Antibody variants against a UPF0033 domain-containing protein

The antibody Fv studied here covers a mostly helical surface on a UPF0033 domain-containing protein from Pseudomonadota. Its heavy chain (HC) lies over a largely hydrophobic patch, while its light chain (LC) meets a more charged stretch of helix and the neighboring loops. All complexes described are computer models, and the binding outcomes are predictions drawn from them rather than measurements.

Target sequence: MSETVLDVRGLSCPLPVLKANRVLRDLPEGARLRVLATDRASVSDFQVFCRETGHALVSFADENGVFAFTIKRRAQG

Starting Fv: VH: EVQLVQSGAEVKKPGSSVKVSCKASGGNFRRSSFSWVRQAPGQGLEWMGAIVPLYNFANYAQKFQGRVTITADESTSTAYMELSSLRSEDTAVYYCAREKLYGLYFDYWGQGTLVTVSS VL: NFMLTQPHSVSESPGKTVTISCTRSSGEYSPFSAQWYQQRPGSAPTTVIYENKKRASGVPDRFSGSIDSSSNSASLTISGLKTEDEADYYCQSNDVVTDATIFGGGTKLTVL

Predicted structure:
């Protein structure tokens, strides 16, 4: 139920992934973050980000140039 | 293991600039974030800004926007902080601090660089 | 930026327990996440707690961290106080809106 939304539309690499990292650090494990971005670099940036941090990239959608990512917070320990 | 070694102490006149270096050994320089944190005598820690070498991306605390420039040189694994238009209240110890890109905390700190601004 | 408020000083006797608070003034992206740093006189800071409650490598288990969501605060607890624990302690968090690193004002711990 508690899905946090991070709106980073209009921001360029690397701001979307850097802001997402800071938000995810503040979220409890298993919580979901929905990220809205428009920079095409975000697609690969979030794939690399999730692989490196261990957060799960649950879904991705391209909604007419708005990239929507759903990321699940990794376990804290 | 990472080690951060900073340049030596400096004495500066008001109105001048100072550039402090922070040489990193070990770790992955590109995939790190290097912050600059200062501490005036008897005062707390004050974050000035950071750089991520992988992206060549720096961001600055609002207080220092326009006076501070943070750069990185990958060929020497060295981060720099330059503070311009120095005033006496800029007298402080300046620390560099590192975290892994997307890391959780500052895992390594430099030894600090004393910058004294006096007439 | 939000602010992190710490007591200016705390004191306690060797062998006892002390708790240092860190209260966040506001935040858009809850919950609160805090790091804690120790700074001995004349030295660079070192990390003791990160991600609210995880101890950094080499930190004794008498150091612990916690979060109280009802008061929007973090706490550093040091049990079995030793004279070597006398230091300044800083909490730290990040402001997602401004991308700034925020330090608390610091707490001077005296071990009497």
């Amino acid at each position: 139920m508690s899905e946090t939304v991070l709106d980073v539309r209009g921001l360029s690499c690397p701001l979307p992934v850097l802001k997402a990292n800071r938000v995810l650090r503040d979220l409890p494990e298993g919580a979901r973050l929905r990220v809205l971005a428009t920079d095409r670099a975000s697609v690969s940036d979030f794939q690399v980000f999730c692989r490196e941090t261990g957060h799960a990239l649950v879904s991705f959608a391209d909604e007419n140039g708005v990239f929507a990512f759903t990321i699940k917070r990794r376990a804290q320990g | 293991e990472v080690q951060l070694v900073q340049s030596g102490a400096e004495v500066k006149k008001p109105g001048s600039s100072v550039k402090v270096s922070c040489k990193a050994s070990g770790g992955n320089f590109r995939r790190s974030s290097f912050s600059w944190v200062r501490q005036a005598p008897g005062q707390g820690l004050e974050w000035m800004g950071a750089i991520v070498p992988l992206y060549n991306f720096a961001n600055y605390a609002q207080k220092f926007q326009g006076r501070v420039t943070i750069t990185a040189d990958e060929s020497t694994s060295t981060a720099y902080m330059e503070l311009s238009s120095l005033r006496s209240e800029d007298t402080a110890v300046y620390y560099c601090a590192r975290e892994k890109l997307y890391g959780l905390y500052f895992d390594y700190w430099g030894q600090g660089t004393l910058v004294t601004v006096s007439s | 930026n939000f602010m992190l408020t710490q007591p200016h000083s705390v004191s306690e006797s060797p062998g006892k327990t002390v708790t240092i608070s860190c209260t966040r003034s506001s935040g858009e992206y809850s919950p609160f996440s805090a790091q804690w740093y120790q700074q001995r006189p004349g030295s660079a800071p070192t990390t003791v707690i990160y991600e609210n409650k995880k101890r950094a490598s080499g930190v004794p288990d008498r150091f612990s961290g916690s979060i109280d969501s009802s008061s929007n605060s973090a706490s550093l607890t040091i049990s079995g106080l030793k004279t070597e624990d006398e230091a300044d302690y800083y909490c730290q968090s990040n402001d997602v809106v401004t991308d700034a690193t925020i330090f608390g004002g610091g707490t001077k711990l005296t071990v009497l």

Residues are numbered sequentially along each chain, not by an antibody numbering scheme. Binder residues carry HC or LC, and residues without a prefix belong to the target. Each trial mutates the template, meaning the best design so far, and is compared with it.

1. HC F57H and HC Y102T replace a CDR-H2 ring that rests on target P14, L15 and L18 and a CDR-H3 ring that touches V17, N21, F49 and T53. Swapped into the template, the pair is predicted to impair binding severely and is dropped. The variant cannot be placed reliably on the target. Lost hydrophobic contact is a likely cause, though the two mutations' effects cannot be separated.

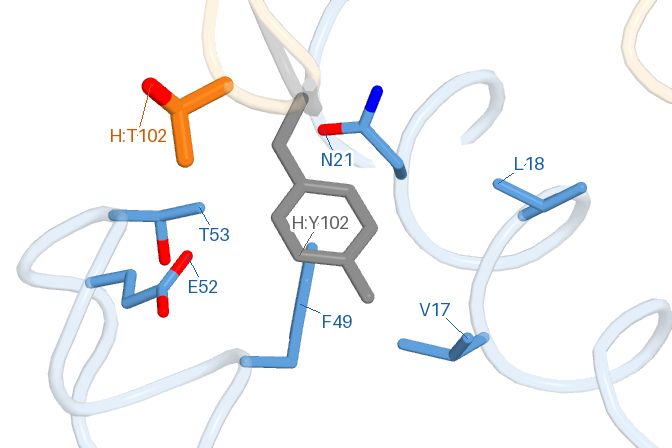
HC Y102T laid onto the template's pose, with the old side chain gray, the new one orange, and target V17, L18, N21, F49, E52 and T53 blue. Throughout, dashed lines are the polar contacts of just the one model drawn; a bond that most other predictions lack is treated as absent in the text.

2. HC L104I changes a leucine that lies against R25 and hydrogen-bonds to it through the backbone, while LC Y29F changes a tyrosine touching L6 and V23. The variant is predicted to perform on par with the template, which stays. Isoleucine touches R25 without the hydrogen bond, phenylalanine finds no steady partner, and some LC contacts with K19 disappear. New hydrogen bonding between LC S30 and D26 may compensate.

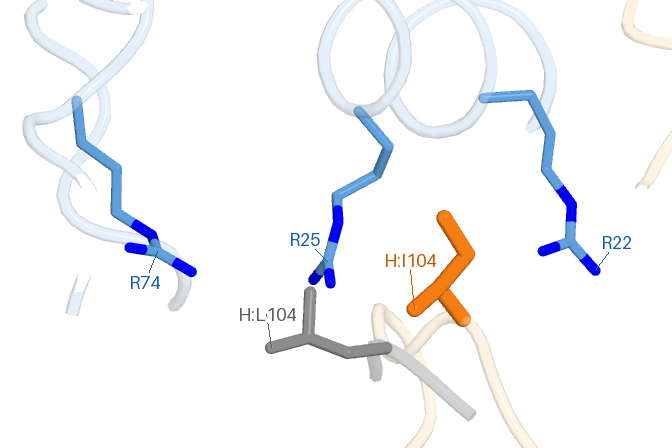
HC L104I with target R22, R25 and R74.

3. HC Y102I puts a branched aliphatic side chain where tyrosine meets V17, N21, F49 and T53. With this mutation, the binder likely ranks far below the template, which is retained. No dependable binding mode emerges, suggesting that hydrophobicity alone cannot replace the ring's reach and flat face.

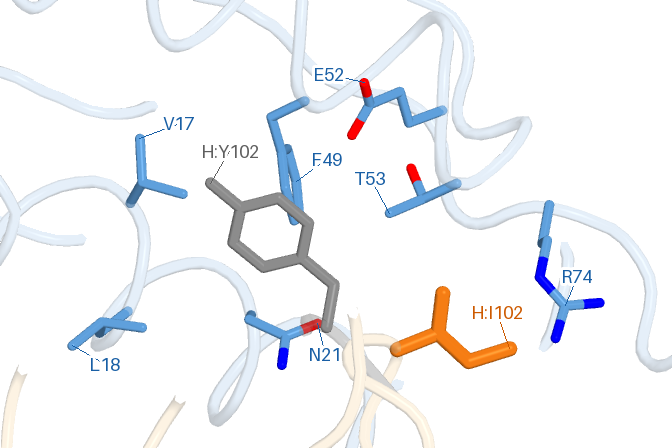
HC Y102I with target V17, L18, N21, F49, E52, T53 and R74.

4. LC K54R changes a CDR-L2 lysine that touches Q76, hydrogen-bonds to its backbone and sits near the positive R74. In the template, the change is expected to leave binding about the same, and it is not kept. Arginine preserves the Q76 contacts and avoids the close approach to R74, apparently with little net effect.

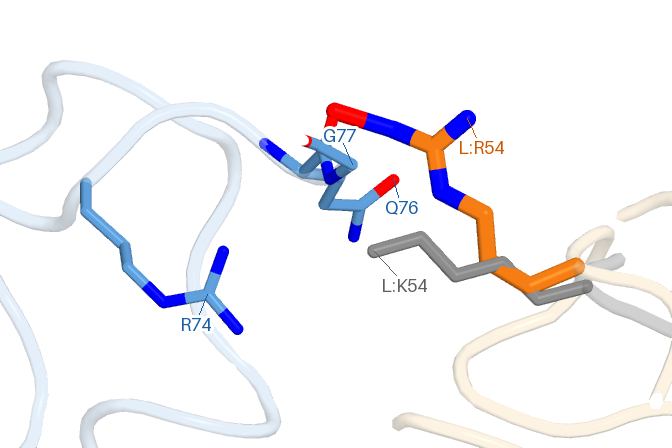
LC K54R with target R74, Q76 and G77.

5. LC S30Q lengthens a CDR-L1 serine that has no lasting contact with the target. The variant is predicted to perform worse than the template and is set aside. Its placement is uncertain, and the contacts do not explain the loss.

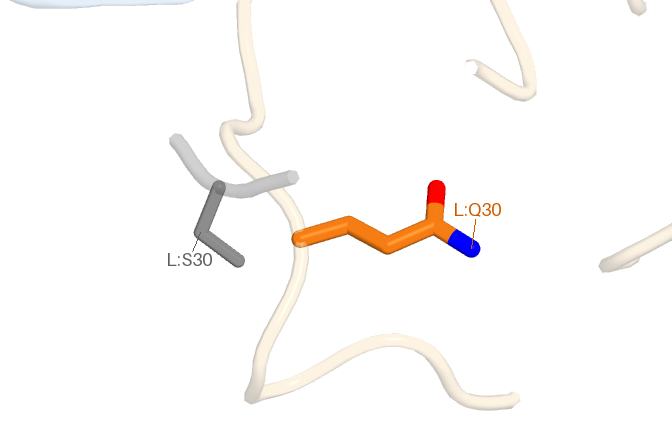
LC S30Q, with no target residue near enough to draw.

6. HC L104K introduces a positive charge where leucine lies against R25. With it, the binder likely ranks alongside the template, which stays. Lysine keeps the backbone hydrogen bond to R25 and reaches G77, but comes close to R74. A new salt bridge between HC E99 and R22 may offset that repulsion.

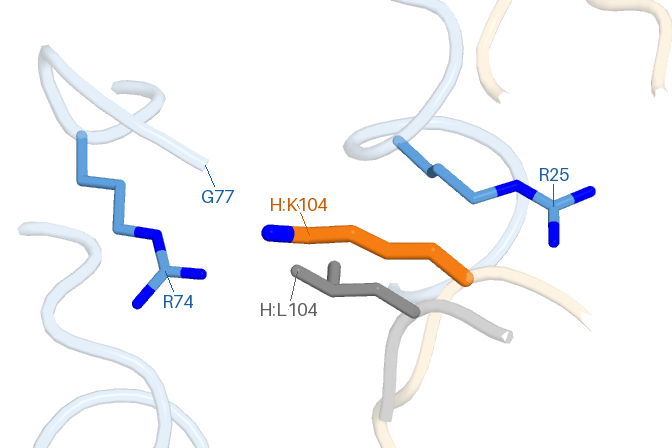
HC L104K with target R25, R74 and G77.

7. LC D99S replaces a CDR-L3 aspartate that leans on K19 and forms a salt bridge with it. Introduced into the template, the change is predicted to weaken binding sharply and is discarded. The modeled complex is too uncertain to read. Serine plausibly offers too little here, having neither a charge to pair with K19 nor much nonpolar surface to lay against it.

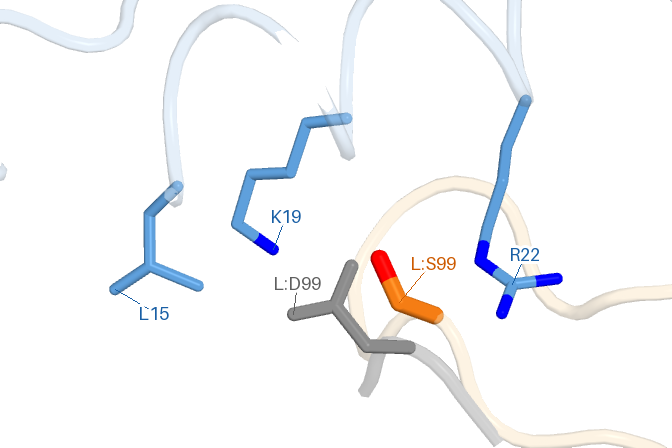
LC D99S laid onto the template's pose, with target L15, K19 and R22.

8. HC Y102N substitutes a small amide for the ring that contacts V17, N21, F49 and T53. Against the target, the variant is computed to perform far worse than the template and is dropped. It has no well-defined position on the target, probably because asparagine is too short and polar to cover this patch.

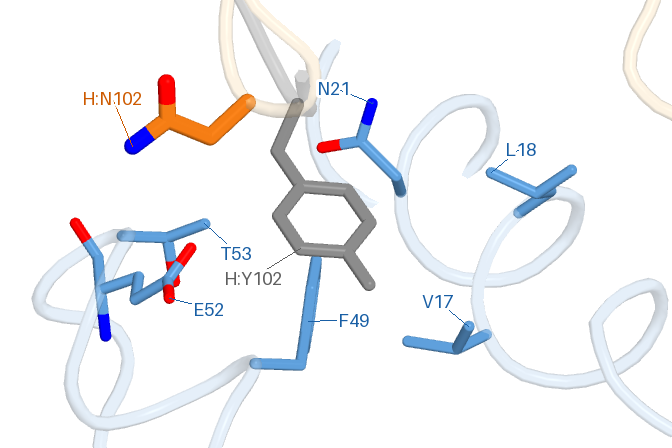
HC Y102N laid onto the template's pose, with target V17, L18, N21, F49, E52 and T53.

9. HC F57T removes the ring that covers P14, L15 and L18. With threonine, the binder likely ranks below the template, so phenylalanine stays. New contacts cannot be assigned reliably, but a proline and leucine surface would be expected to favor a larger, less polar partner.

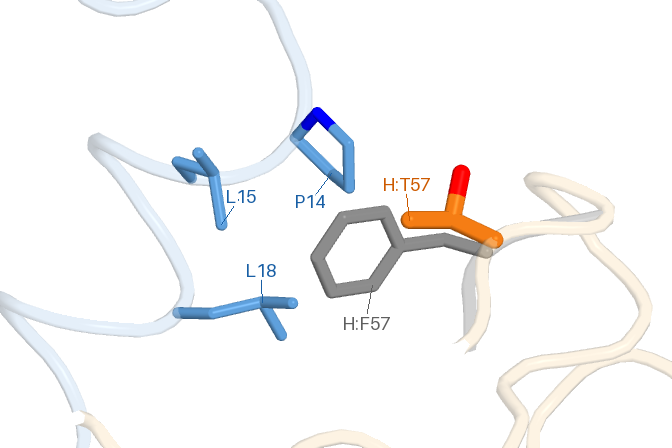
HC F57T with target P14, L15 and L18.

10. HC G103A adds a methyl group to a CDR-H3 glycine whose backbone hydrogen-bonds to R25. The change is predicted to boost binding greatly, and this variant becomes the template. Alanine keeps that bond and adds no contact itself. Beside it, HC Y102 gains backbone hydrogen bonds to N21 and R25, while HC L104 trades its bond to R25 for contact with N21. Replacing flexible glycine probably steadies the loop in a shape that fits the helix.

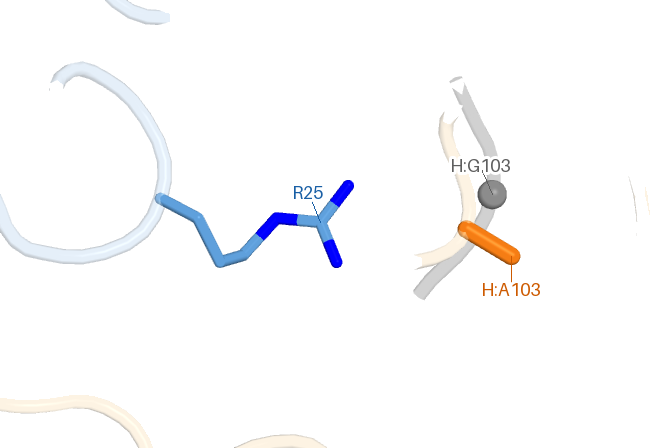
HC G103A with target R25.

11. HC Y102F removes the hydroxyl from a tyrosine now touching L18, N21, F49 and T53. The variant is predicted to perform on par with the template and is not adopted. Phenylalanine contacts V17, N21, F49, E52 and T53 and retains the backbone hydrogen bonds. Set beside the isoleucine and asparagine results, this suggests that the ring matters and the hydroxyl is dispensable.

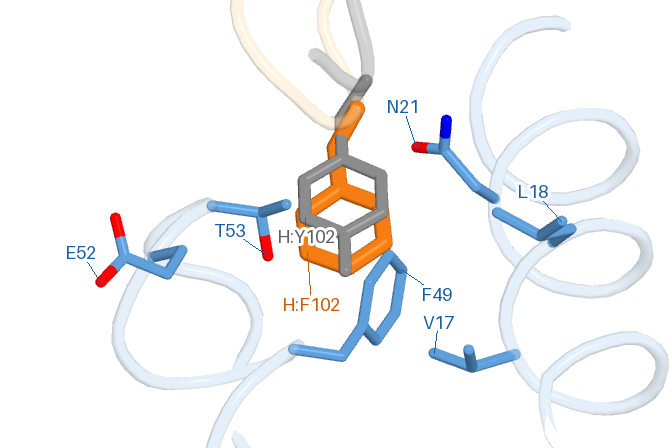
HC Y102F with target V17, L18, N21, F49, E52 and T53.

12. HC L104G deletes a side chain nestled against N21, R22 and R25. With glycine, the binder likely ranks below the template, which stays. Glycine only grazes R22, and HC Y102 loses its backbone hydrogen bond to R25. Reduced contact and a looser loop may both contribute.

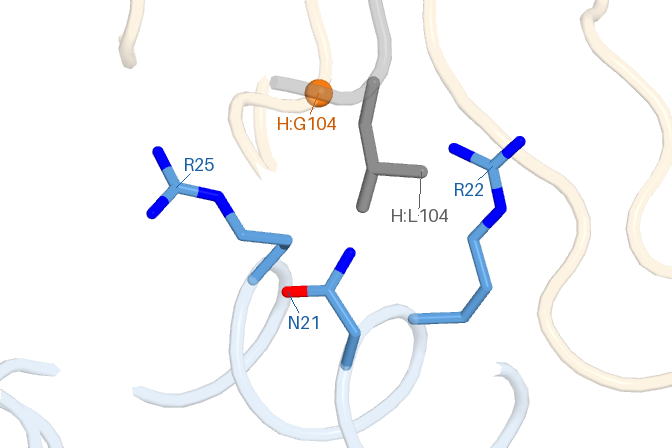
HC L104G with target N21, R22 and R25.

13. LC P31S replaces a CDR-L1 proline that rests against target P28. Swapped into the template, it is predicted to improve binding and is carried forward. Serine forms a backbone-to-backbone hydrogen bond with D26, LC Y29 gains contact with D26 and L27, and LC D99 settles against R22, although LC V96 and LC V97 lose their bonds to K19. Unlike proline, serine has a backbone NH and more freedom to turn, which may let the loop fit D26 more closely.

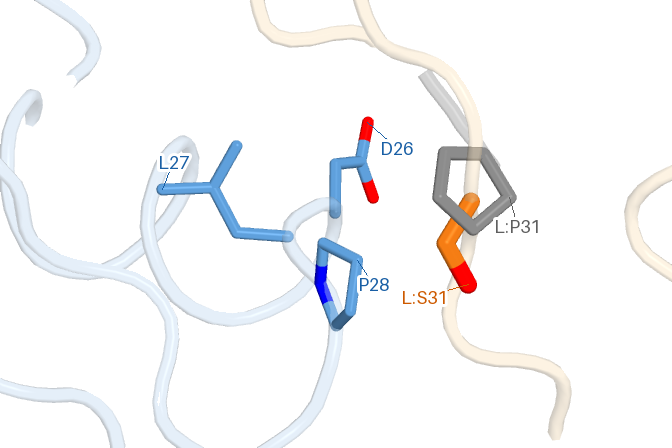
LC P31S with target D26, L27 and P28.

14. HC L104G and LC S30I remove the leucine touching N21, R22 and R25 and enlarge a serine that only brushes D26 and P28. The variant is predicted to perform far worse than the template and is dropped. Glycine hydrogen-bonds to R25 through its backbone, while HC Y102 loses that interaction. Isoleucine takes over contacts with T4 and L27 from LC Y29. The new contacts thus seem largely to displace old ones, and the leucine's surface is gone, but each mutation's share is unclear.

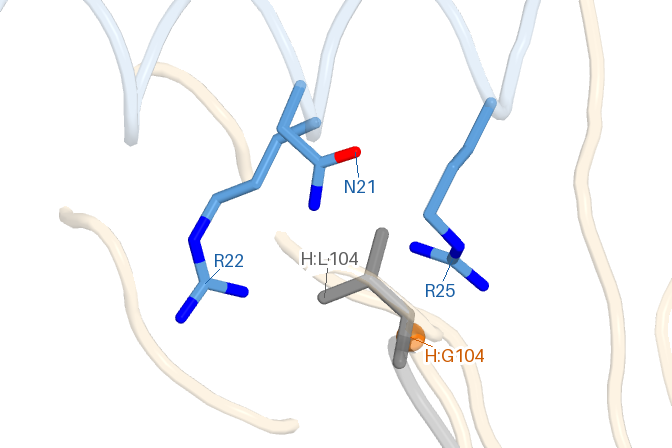
HC L104G beside target N21, R22 and R25.

15. HC L54I alters a CDR-H2 leucine without a steady target partner, and LC D99V replaces an aspartate now salt-bridged to K19 and R22. With both, the binder likely ranks above the template and succeeds it. HC I54 still makes no steady contact. LC V99 fits against L18, K19 and R22, and both its backbone and that of LC D95 hydrogen-bond to R22. Lysine and arginine have hydrocarbon stems that valine can cover better than serine, which may explain the gain, although neither mutation is tested alone.

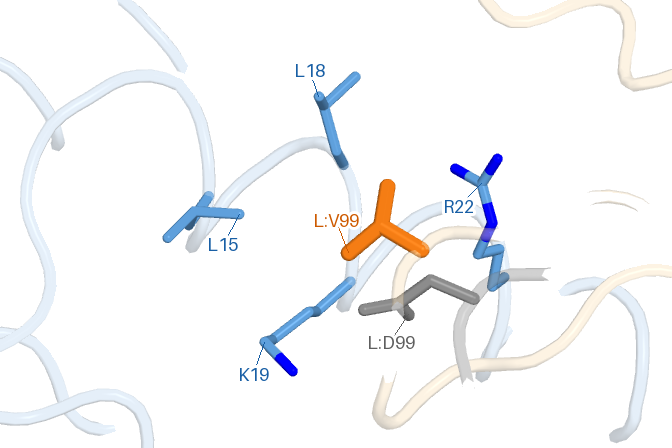
LC D99V with target L15, L18, K19 and R22.

16. HC A103D puts a negative charge on a residue whose backbone hydrogen-bonds to R25. The change is not expected to alter binding appreciably, so alanine stays. Aspartate keeps the bond but forms no salt bridge, consistent with this position acting mainly through backbone shape.

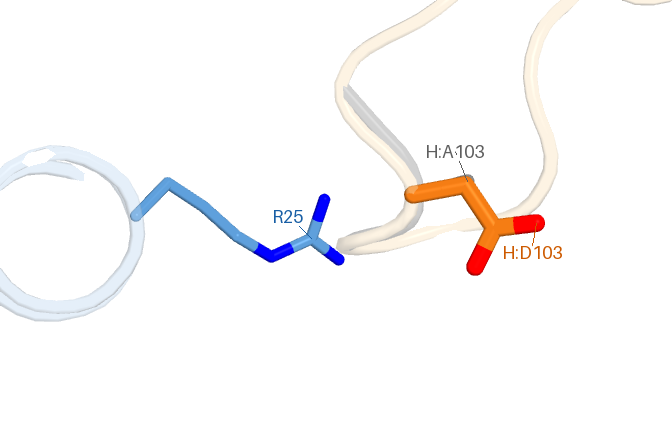
HC A103D with target R25.

17. HC L104D places an acid where leucine contacts N21, R22 and R25. Against the target, the variant is computed to perform worse than the template and is set aside. Aspartate hydrogen-bonds to N21 and forms a salt bridge with R25, but no longer touches R22. These polar interactions may not repay the cost of stripping water from a carboxylate.

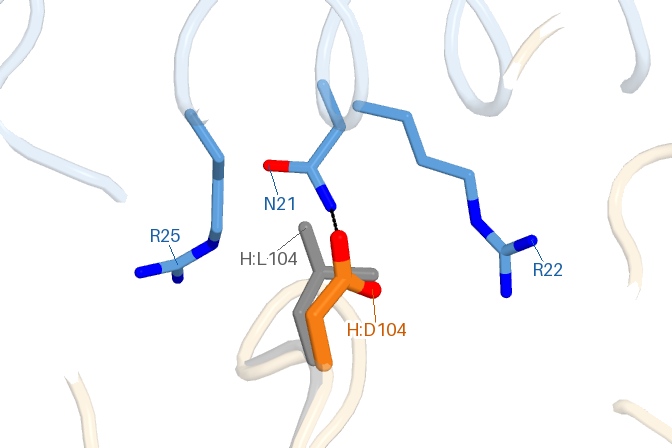
HC L104D with target N21, R22 and R25.

18. LC E51D shortens a glutamate salt-bridged to R25 and R74, while LC K54H replaces a lysine that touches G77 and lies near R74. With the pair, the binder likely ranks alongside the template, which stays. Aspartate bridges only to R25, and histidine makes glancing contact with Q76. Losing both an attraction to R74 and a repulsion from it may roughly cancel out.

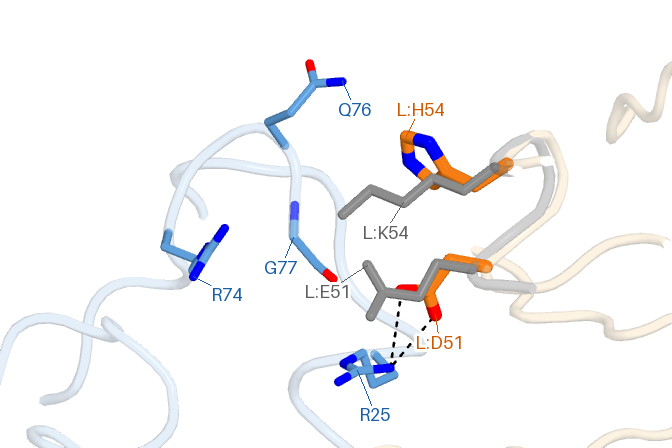
LC E51D and LC K54H with target R25, R74, Q76 and G77.

The best design overall comes from trial 15 and carries HC L54I, HC G103A, LC P31S and LC D99V. It is predicted to bind far better than the starting Fv, and its interface is modeled with confidence.

Final Fv: VH: EVQLVQSGAEVKKPGSSVKVSCKASGGNFRRSSFSWVRQAPGQGLEWMGAIVPIYNFANYAQKFQGRVTITADESTSTAYMELSSLRSEDTAVYYCAREKLYALYFDYWGQGTLVTVSS VL: NFMLTQPHSVSESPGKTVTISCTRSSGEYSSFSAQWYQQRPGSAPTTVIYENKKRASGVPDRFSGSIDSSSNSASLTISGLKTEDEADYYCQSNDVVTVATIFGGGTKLTVL

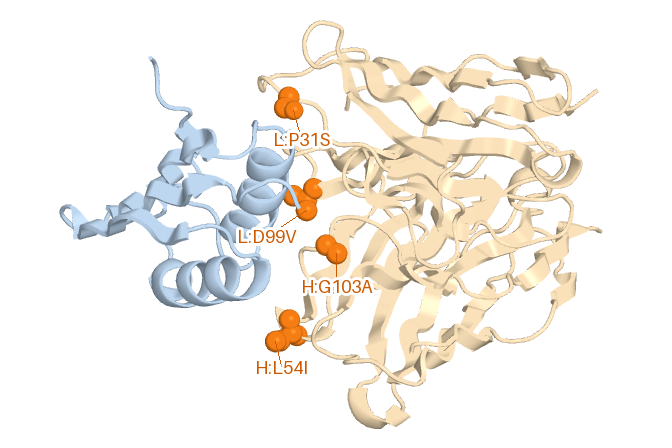
The whole final complex, with the target pale blue, the binder pale orange and the side chains that differ from the start as orange spheres.

On the target's hydrophobic patch, the predictions favor aromatic rings: tyrosine or phenylalanine at HC 102 over V17, N21, F49 and T53, and phenylalanine at HC 57 over P14, L15 and L18. Near R25, they favor alanine or aspartate over glycine at HC 103, with the CDR-H3 backbone supplying hydrogen bonds. HC 104 does best with a sizable side chain such as leucine, though isoleucine and lysine appear tolerated in the starting design.

In the light chain, the predictions favor serine over proline at LC 31, where the backbone pairs with D26. They also favor valine at LC 99 against L18, K19 and R22, with the caveat that it is tested only together with HC L54I. LC 51 and LC 54 tolerate the changes tried. HC R31, paired with E52, and HC Y55, against C13 and P14, also belong to the modeled interface, but their preferences are untested.

The changes to avoid, by these predictions, are nonaromatic residues at HC 102, threonine at HC 57, glycine or aspartate at HC 104, serine at LC 99 and probably larger side chains at LC 30. Although this surface is rich in lysine and arginine, adding acids to CDR-H3 brings no predicted gain, and the models instead favor close nonpolar fit supported by backbone hydrogen bonds.